Biochemist: The target is a DUF2846 domain-containing protein from Azonexaceae.

Its sequence: MRSLLVAAAVLTVTGCANVPMGDPARSAEIKKFEPKSELAQIYVCRNSRTMGMGIRPDVELDGKQVAIIPRSTYLYQEVKPGTHTLVVKTLEHDSKMPFTIAAGEQKFFQTWISLGVLSGWGIIDEIDPKAGKECVTAGELLETAQR

The starting nanobody, numbered sequentially like the target: QVQLVESGGGLVQAGGSLRLSCAASGNISGAYLRGWYRQTPGSQRELVATIGYLRPGDAGNTNYVDSVKGRFTISGDNAKNTVYLQMSSLKPEDTAVYYCNLVLANRRRGTAYDYWGQGTQVTVSS

Predicted starting complex, target first:
């Protein structure tokens, strides 16, 4: 009797430091973009643009780190209605994005890398929901830090 | 096809002001970021300022390199598909070719297209 026990070797030859990724099943649910009546929902997305692809900004919400955002990923947060601030932090620059959001509202933000003086800058801005949903749908969900 | 045309450069004395304009033609549906960069001979093109693409009724988020904060202001006029750079308190070290940049999403591939203008010369005499 032959035994074909092939140990599945996960060959991750990326050579890049990986960031914590979220559950794909949760990502599929989040990508339905269903509003929540008591809470507000935010999405921060980074598309697959190759400029600065090795730069991974820190994302903070209201002063607390939420995730590190590599290209082709997004993060999702449910927040209380009111005023909040997102910050995208890179070596040379912190890009601040204050915003106000209502209950049941969804807001979409995009981050990307621009040329800086010595390295790249992480830039963040709010984008319209249609463009935001397209970016999120193309990306992978990040695991986010919570308190 | 998207084309960007800068204007408003020129020679100005130190302490003076200039307003650069960048008009976009063509279909800019999917744009999400605009910027001004500058370049001196023998150097890399460097970021000066960015502004997000405005949603109706919303001003885009802005970022500035430290050397121009408080002196330069980036703004947009969506009705004219135009972005501006108001430059005040100009210094000789602001002398450069200024380029406008527009970033559009490539939704099919999840990437972006960068479009650049031809550049406009700004010369600040001492």
């Amino acid at each position: 009797m032959r035994s074909l026990l092939v140990a599945a070797a996960v060959l991750t030859v990326t050579g890049c430091a990986n960031v914590p990724m979220g559950d794909p099943a949760r990502s599929a649910e989040i990508k339905k973009f269903e509003p929540k009546s008591e809470l507000a929902q935010i999405y921060v997305c980074r598309n697959s643009r190759t400029m600065g692809m090795g730069i991974r900004p820190d994302v903070e919400l209201d002063g607390k780190q939420v995730a590190i955002i590599p290209r082709s990923t997004y993060l999702y947060q449910e927040v209380k209605p009111g005023t909040h601030t997102l910050v995208v932090k890179t070596l040379e620059h912190d890009s601040k994005m204050p915003f106000t959001i209502a209950a049941g509202e969804q807001k979409f933000f995009q981050t990307w890398i621009s040329l800086g003086v010595l390295s790249g800058w992480g830039i963040i801005d709010e984008i319209d929901p249609k463009a935001g949903k397209e970016c999120v749908t193309a990306g992978e969900l990040l695991e986010t830090a919570q308190r | 096809q998207v084309q960007l045309v800068e204007s408003g450069g020129g020679l100005v004395q130190a302490g003076g002001s200039l307003r650069l304009s960048c008009a976009a033609s063509g279909n800019i549906s999917g744009a999400y970021l605009r910027g001004w960069y500058r370049q001196t001979p023998g150097s890399q093109r460097e970021l000066v300022a960015t502004i997000g693409y405005l949603r109706p009724g919303d001003a885009g988020n802005t970022n500035y390199v430290d050397s121009v904060k408080g002196r330069f202001t980036i703004s947009g006029d969506n009705a004219k598909n135009t972005v501006y750079l108001q430059m005040s308190s100009l210094k000789p070290e602001d002398t450069a070719v200024y380029y406008c940049n527009l970033v559009l999403a490539n939704r099919r591939r999840g990437t972006a297209y960068d479009y650049w203008g031809q550049g406009t010369q700004v010369t600040v005499s001492s």

Structural biologist: All structures and binding outcomes here are computed predictions, with nothing measured experimentally.

Biochemist: Do R55W and T111L together make the nanobody a better or a worse binder?

Structural biologist: A worse one, by prediction. In the starting design, R55 in CDR2 forms a salt bridge with the target's E126, though it also lies near the like-charged K107. T111 in CDR3 rests against the target's S48. The variant has no reliable docked structure. Losing the charge pair or adding bulk could be responsible, but I can't separate the mutations.

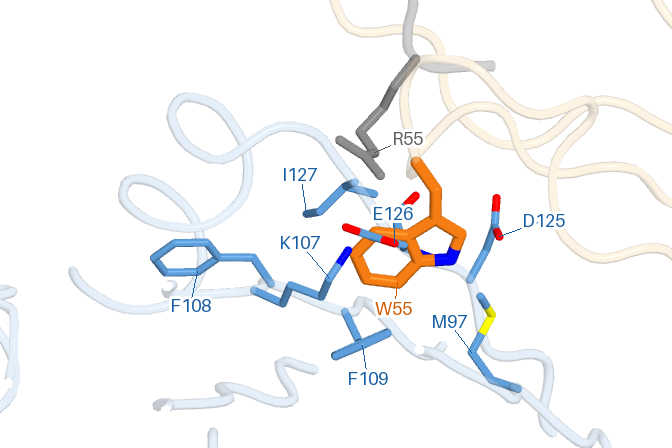
R55W laid onto the earlier pose near target K107, D125 and E126, with the old side chain gray, the new one orange and target residues blue. Dashes in these pictures mark polar contacts in a single prediction; the text counts only contacts that most of the models share.

Biochemist: Would switching to G110A, in CDR3, improve on the starting design?

Structural biologist: No, it's a lateral change in predicted binding. G110 makes a backbone-to-backbone hydrogen bond with the target's S48. Alanine loses it and only grazes target N47, S48, E134 and A138. Meanwhile the binder's L54 gains contact with target E126, and its D58 no longer sits near that like charge, which may compensate. The starting design stays.

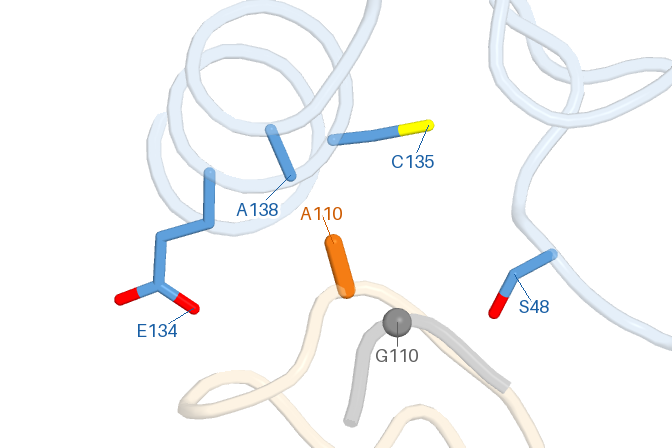
G110A with target S48, E134, C135 and A138.

Biochemist: Is Y53V a gain, a loss or neutral?

Structural biologist: A predicted loss, with no dependable pose. Y53 in CDR2 only brushes the target's D125, so its contacts don't explain the result. The ring may help shape the binder's own loop.

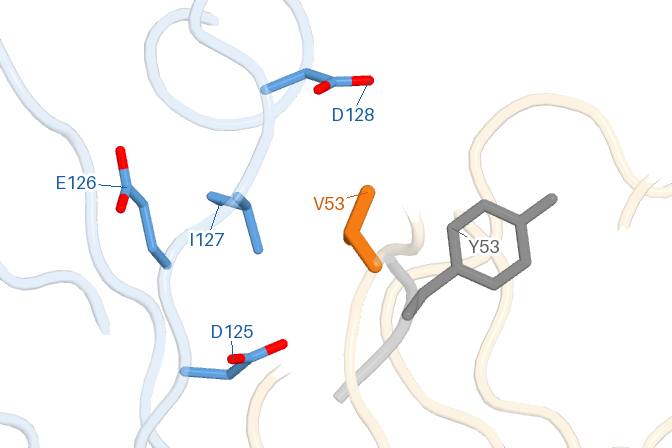
Y53V with target D125, E126, I127 and D128.

Biochemist: Does Y53H improve, impair or maintain binding?

Structural biologist: It likely impairs it: the predicted placement is again uncertain. Histidine keeps an aromatic ring near the target's D125, so a ring alone seems insufficient. Tyrosine's size or hydroxyl may matter.

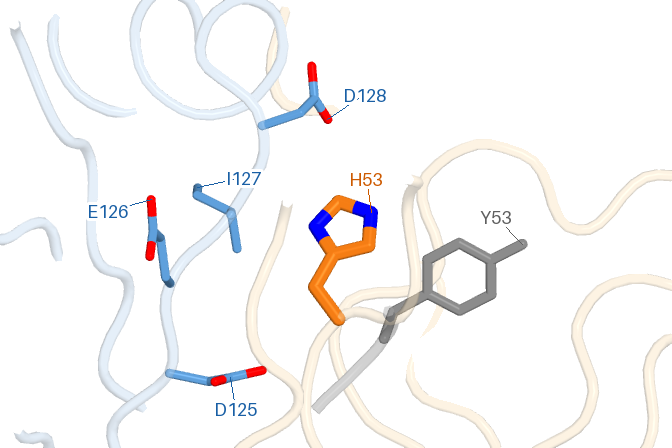
Y53H laid onto the earlier pose beside target D125 through D128.

Biochemist: Is D114E, in CDR3, better, worse or the same?

Structural biologist: Worse, as modelled. D114 forms a salt bridge with R49 on a target loop. Glutamate keeps the charge but is one carbon longer, and the complex can't be placed with confidence. I infer that reach matters as well as charge.

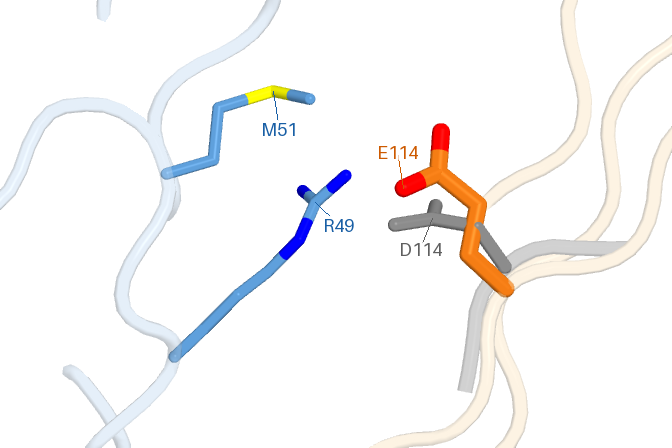
D114E laid onto the earlier pose near target R49 and M51.

Biochemist: Does combining Y53H with R55H give a better or a worse binder?

Structural biologist: A worse predicted binder, without a trustworthy pose. Histidine is shorter than arginine and mostly uncharged, so it is a poor substitute in the salt bridge to target E126. But Y53H is unfavorable alone, so R55H can't be singled out.

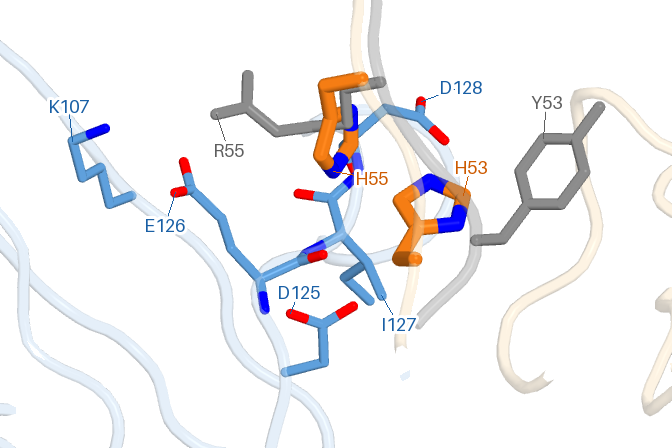
Y53H and R55H laid onto the earlier pose near target K107, D125 and E126.

Biochemist: Would G52T be an improvement?

Structural biologist: No, the prediction is a setback, and no clear docking emerges. G52 in CDR2 makes only glancing contact with the target's D125. A branched side chain might crowd the site or strain a backbone suited to glycine. We still have the starting design.

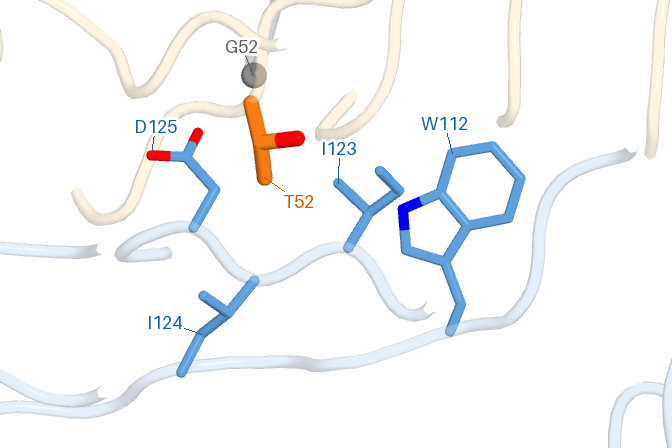
G52T laid onto the earlier pose near target W112, I123, I124 and D125.

Biochemist: How would you label G110N: gain, loss or neutral?

Structural biologist: A large predicted gain. Asparagine keeps glycine's backbone bond to target S48, adds further hydrogen bonding from its backbone to that serine, and nestles against N47 and A138. It seems to bridge the target's loop and helix, which alanine only grazes.

The framework engages more too. The binder's Y37 hydrogen-bonds to the backbone of target L115, its E46 meets V117, and its L47 pairs backbones with G116. These additions apparently outweigh the lost packing of binder R107 on target E134 and binder T111 on target S48. This becomes the best design so far.

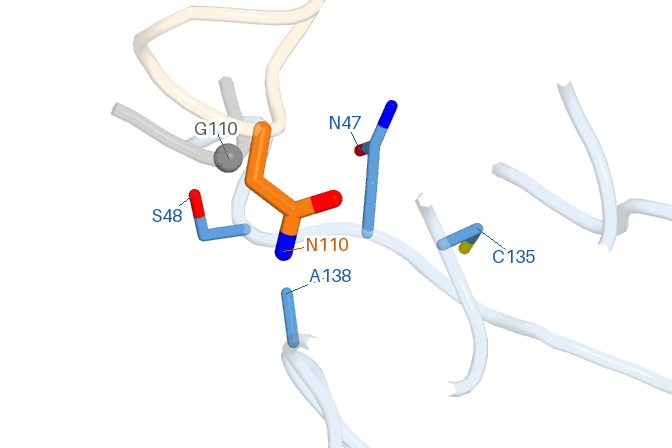
G110N with target N47, S48, C135 and A138.

Biochemist: On that design, do L33N and R109E improve, impair or maintain binding?

Structural biologist: They likely improve it, according to the prediction. L33 in CDR1 lies against the target's W112 and I123. Asparagine keeps the W112 contact and adds a hydrogen bond to D125, suiting a spot where an aromatic ring neighbors an acid. In CDR3, R109 has a backbone hydrogen bond to target S48, whereas glutamate scarcely reaches it.

The binder's Y37 also shifts its hydrogen bond from target L115 to S114, and its Y32 loses one to target Q110. The bond to D125 is a plausible benefit, but neither mutation is isolated. Both carry forward.

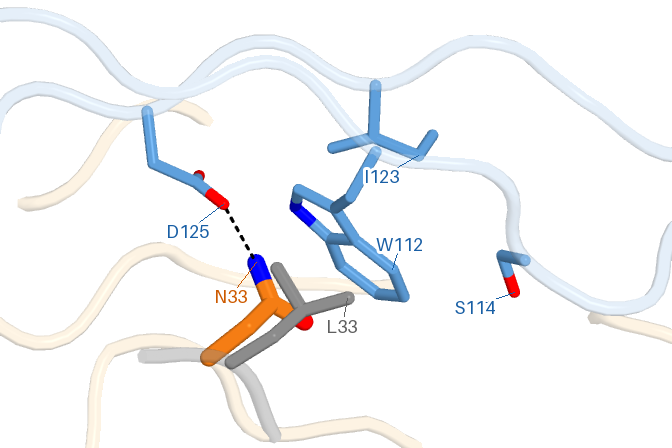
L33N with target W112, S114, I123 and D125.

Biochemist: Is D114A better, worse or the same as the best design so far?

Structural biologist: Far worse in the prediction. Alanine gives up the salt bridge to target R49 and has no stable contact of its own. The binder's T111 also loses its hydrogen bond to R49's backbone. The aspartate appears to anchor CDR3 on that loop.

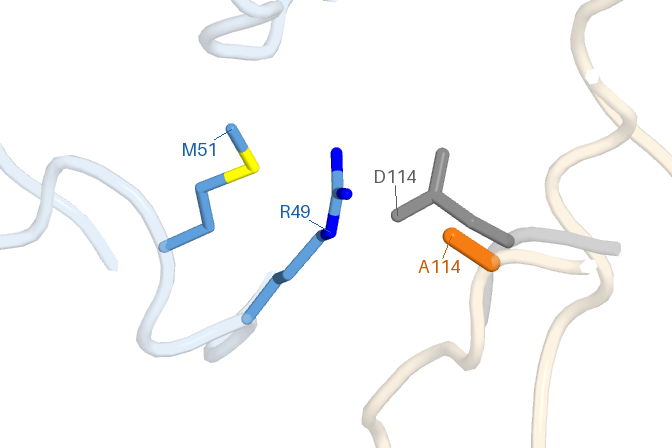
D114A with target R49 and M51.

Biochemist: Do N33D and T50A make a better or a worse binder?

Structural biologist: A much worse one is predicted, with no convincing pose. N33 touches the target's W112 and hydrogen-bonds to D125. Aspartate would replace that amide with a negative charge facing another, so repulsion is a reasonable guess. However, T50 in CDR2, lightly touching target I123, changes too and may contribute.

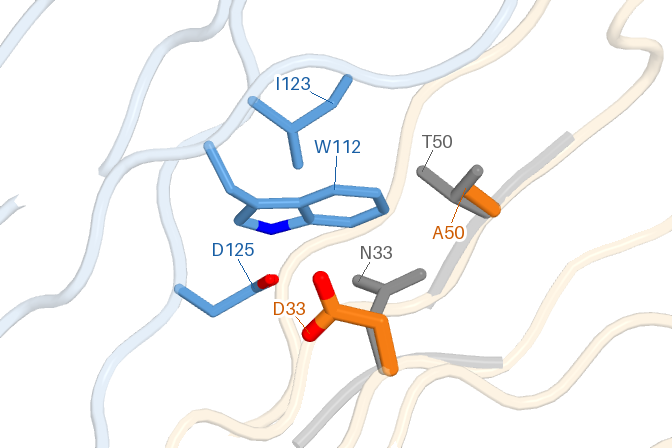
N33D and T50A laid onto the earlier pose near target W112, I123 and D125.

Biochemist: Would swapping in E109T improve on the best design so far?

Structural biologist: No, it's a large predicted setback. E109 hardly touches target S48, and threonine makes no lasting contact, so direct interactions don't explain it. Nearby, the binder's N110 loses a backbone hydrogen bond to S48 and its T111 loses the bond to target R49, while its L54 leaves target I127. New contacts from binder Y32, R55 and V103 don't make up for it. Perhaps threonine, branched close to the backbone, reshapes CDR3 in a way that arginine and glutamate don't.

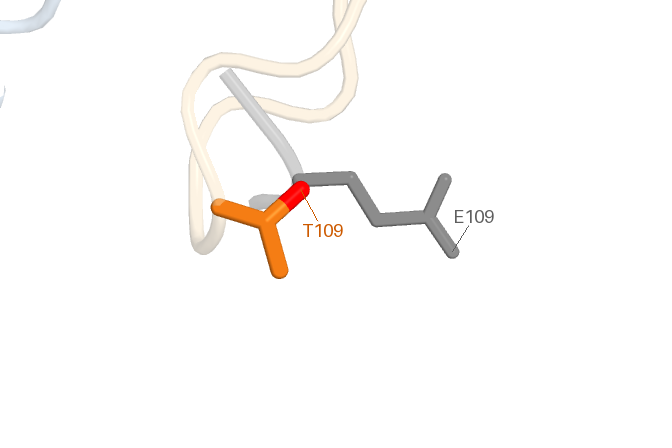
E109T, with no target residue close enough to be drawn.

Biochemist: What about D114E on the design carrying N33, E109 and N110: gain, loss or neutral?

Structural biologist: A large predicted loss. Here glutamate still forms the salt bridge to target R49, so the contacts don't account for the drop. Since it is unfavorable in both backgrounds, I suspect aspartate's shorter reach holds the loop in a better position.

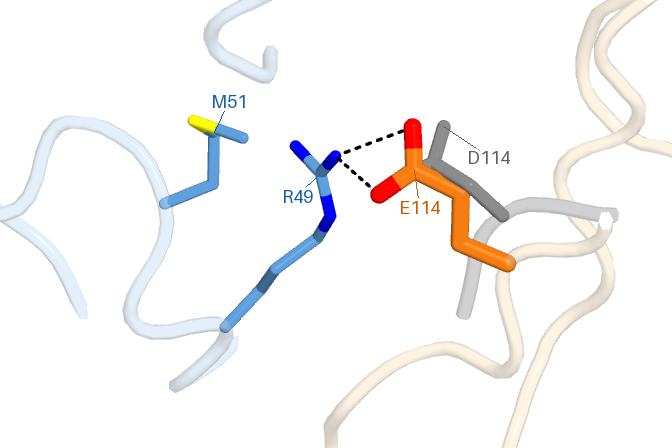
D114E with target R49 and M51.

Biochemist: Does R107Q improve, impair or maintain binding?

Structural biologist: It likely improves predicted binding. R107 in CDR3 makes a salt bridge with the target's E134 but sits close to the positive K130. Neutral glutamine gives up both interactions, hydrogen-bonds to target Q110 and lies along A131, E134 and C135 of the helix. A closer fit without the repulsion may be worth more than the salt bridge.

The binder's R108 now rests on target E134, and its N33 on D125. Its N110 trades the backbone-to-backbone bond with target S48 for another bond to that backbone, while its T111 loses the bond to target R49. This is now the best design so far.

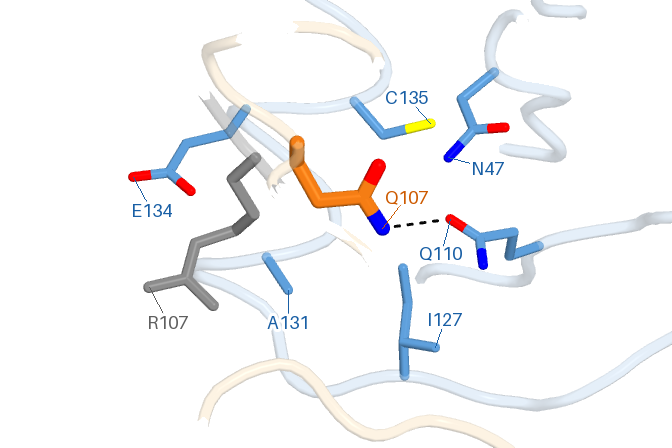
R107Q with target Q110, A131, E134 and C135.

Biochemist: With V103Y and Q107S together, is binding better, worse or the same?

Structural biologist: About the same, as computed. V103 in CDR3 touches the target's W112. Tyrosine keeps that, reaches R49 and hydrogen-bonds to N47. Serine at 107 hydrogen-bonds to target E134 but loses Q110, A131 and C135. The binder's Y32 moves from target Q110 and W112 to I127, D128 and A131, and its R108 leaves E134. Gains and losses may cancel, though neither mutation's own effect is known. Neither is kept.

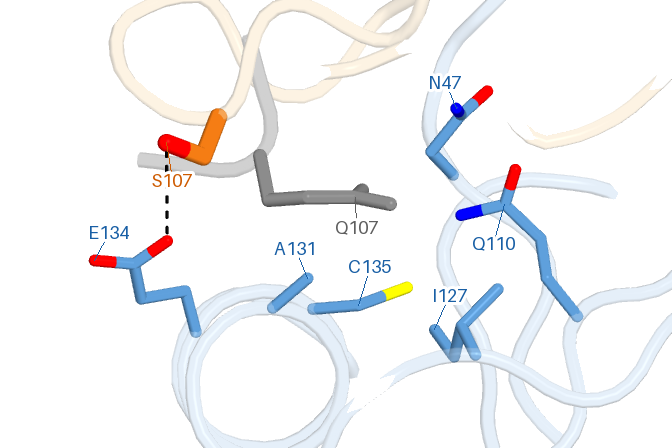
Q107S with target Q110, A131, E134 and C135.

Biochemist: Which design is best overall?

Structural biologist: The one with L33N, R107Q, R109E and G110N. It is predicted to bind far better than the start, with a confidently modelled interface.

Its sequence: QVQLVESGGGLVQAGGSLRLSCAASGNISGAYNRGWYRQTPGSQRELVATIGYLRPGDAGNTNYVDSVKGRFTISGDNAKNTVYLQMSSLKPEDTAVYYCNLVLANQRENTAYDYWGQGTQVTVSS

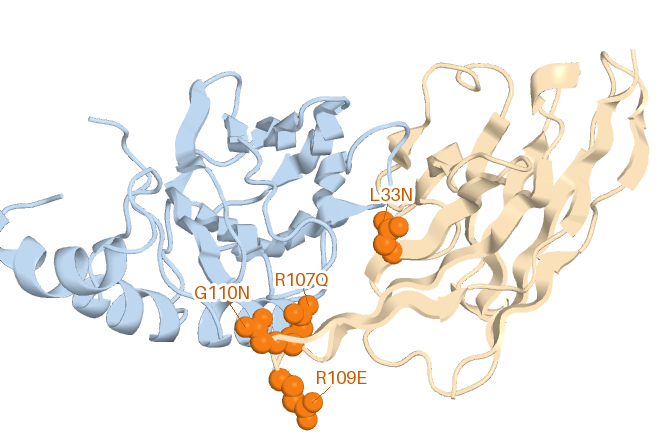
The whole final complex, with the target pale blue, the binder pale orange and side chains that differ from the start as orange spheres.

Biochemist: What does this target want from a binder?

Structural biologist: The predictions favor neutral amides that both pack and hydrogen-bond. The binder's N110 sits between target S48 and A138, and its Q107 links target Q110 to the helix. Its N33 meets target W112 and D125, though that mutation's benefit appears only together with E109. They also favor a short acid, the binder's D114, opposite target R49.

Other contacts carry the interface without being varied singly. The binder's Y32 and V103 cover target W112, and its L54 lies along E126 to D128. In the framework, Y37, R45, L47, V65 and W116 supply packing around target L115, G116 and W121, while N61 and N63 hydrogen-bond to the target's strands.

The predictions disfavor lengthening or removing the acid at binder position 114, threonine at 52 or 109, and valine or histidine at 53. An acid at 33 and replacements of R55 also look risky, although that evidence comes only from paired mutations. The results at 52, 53 and 109 suggest that residues with little target contact can still matter, perhaps by shaping the loops that bind.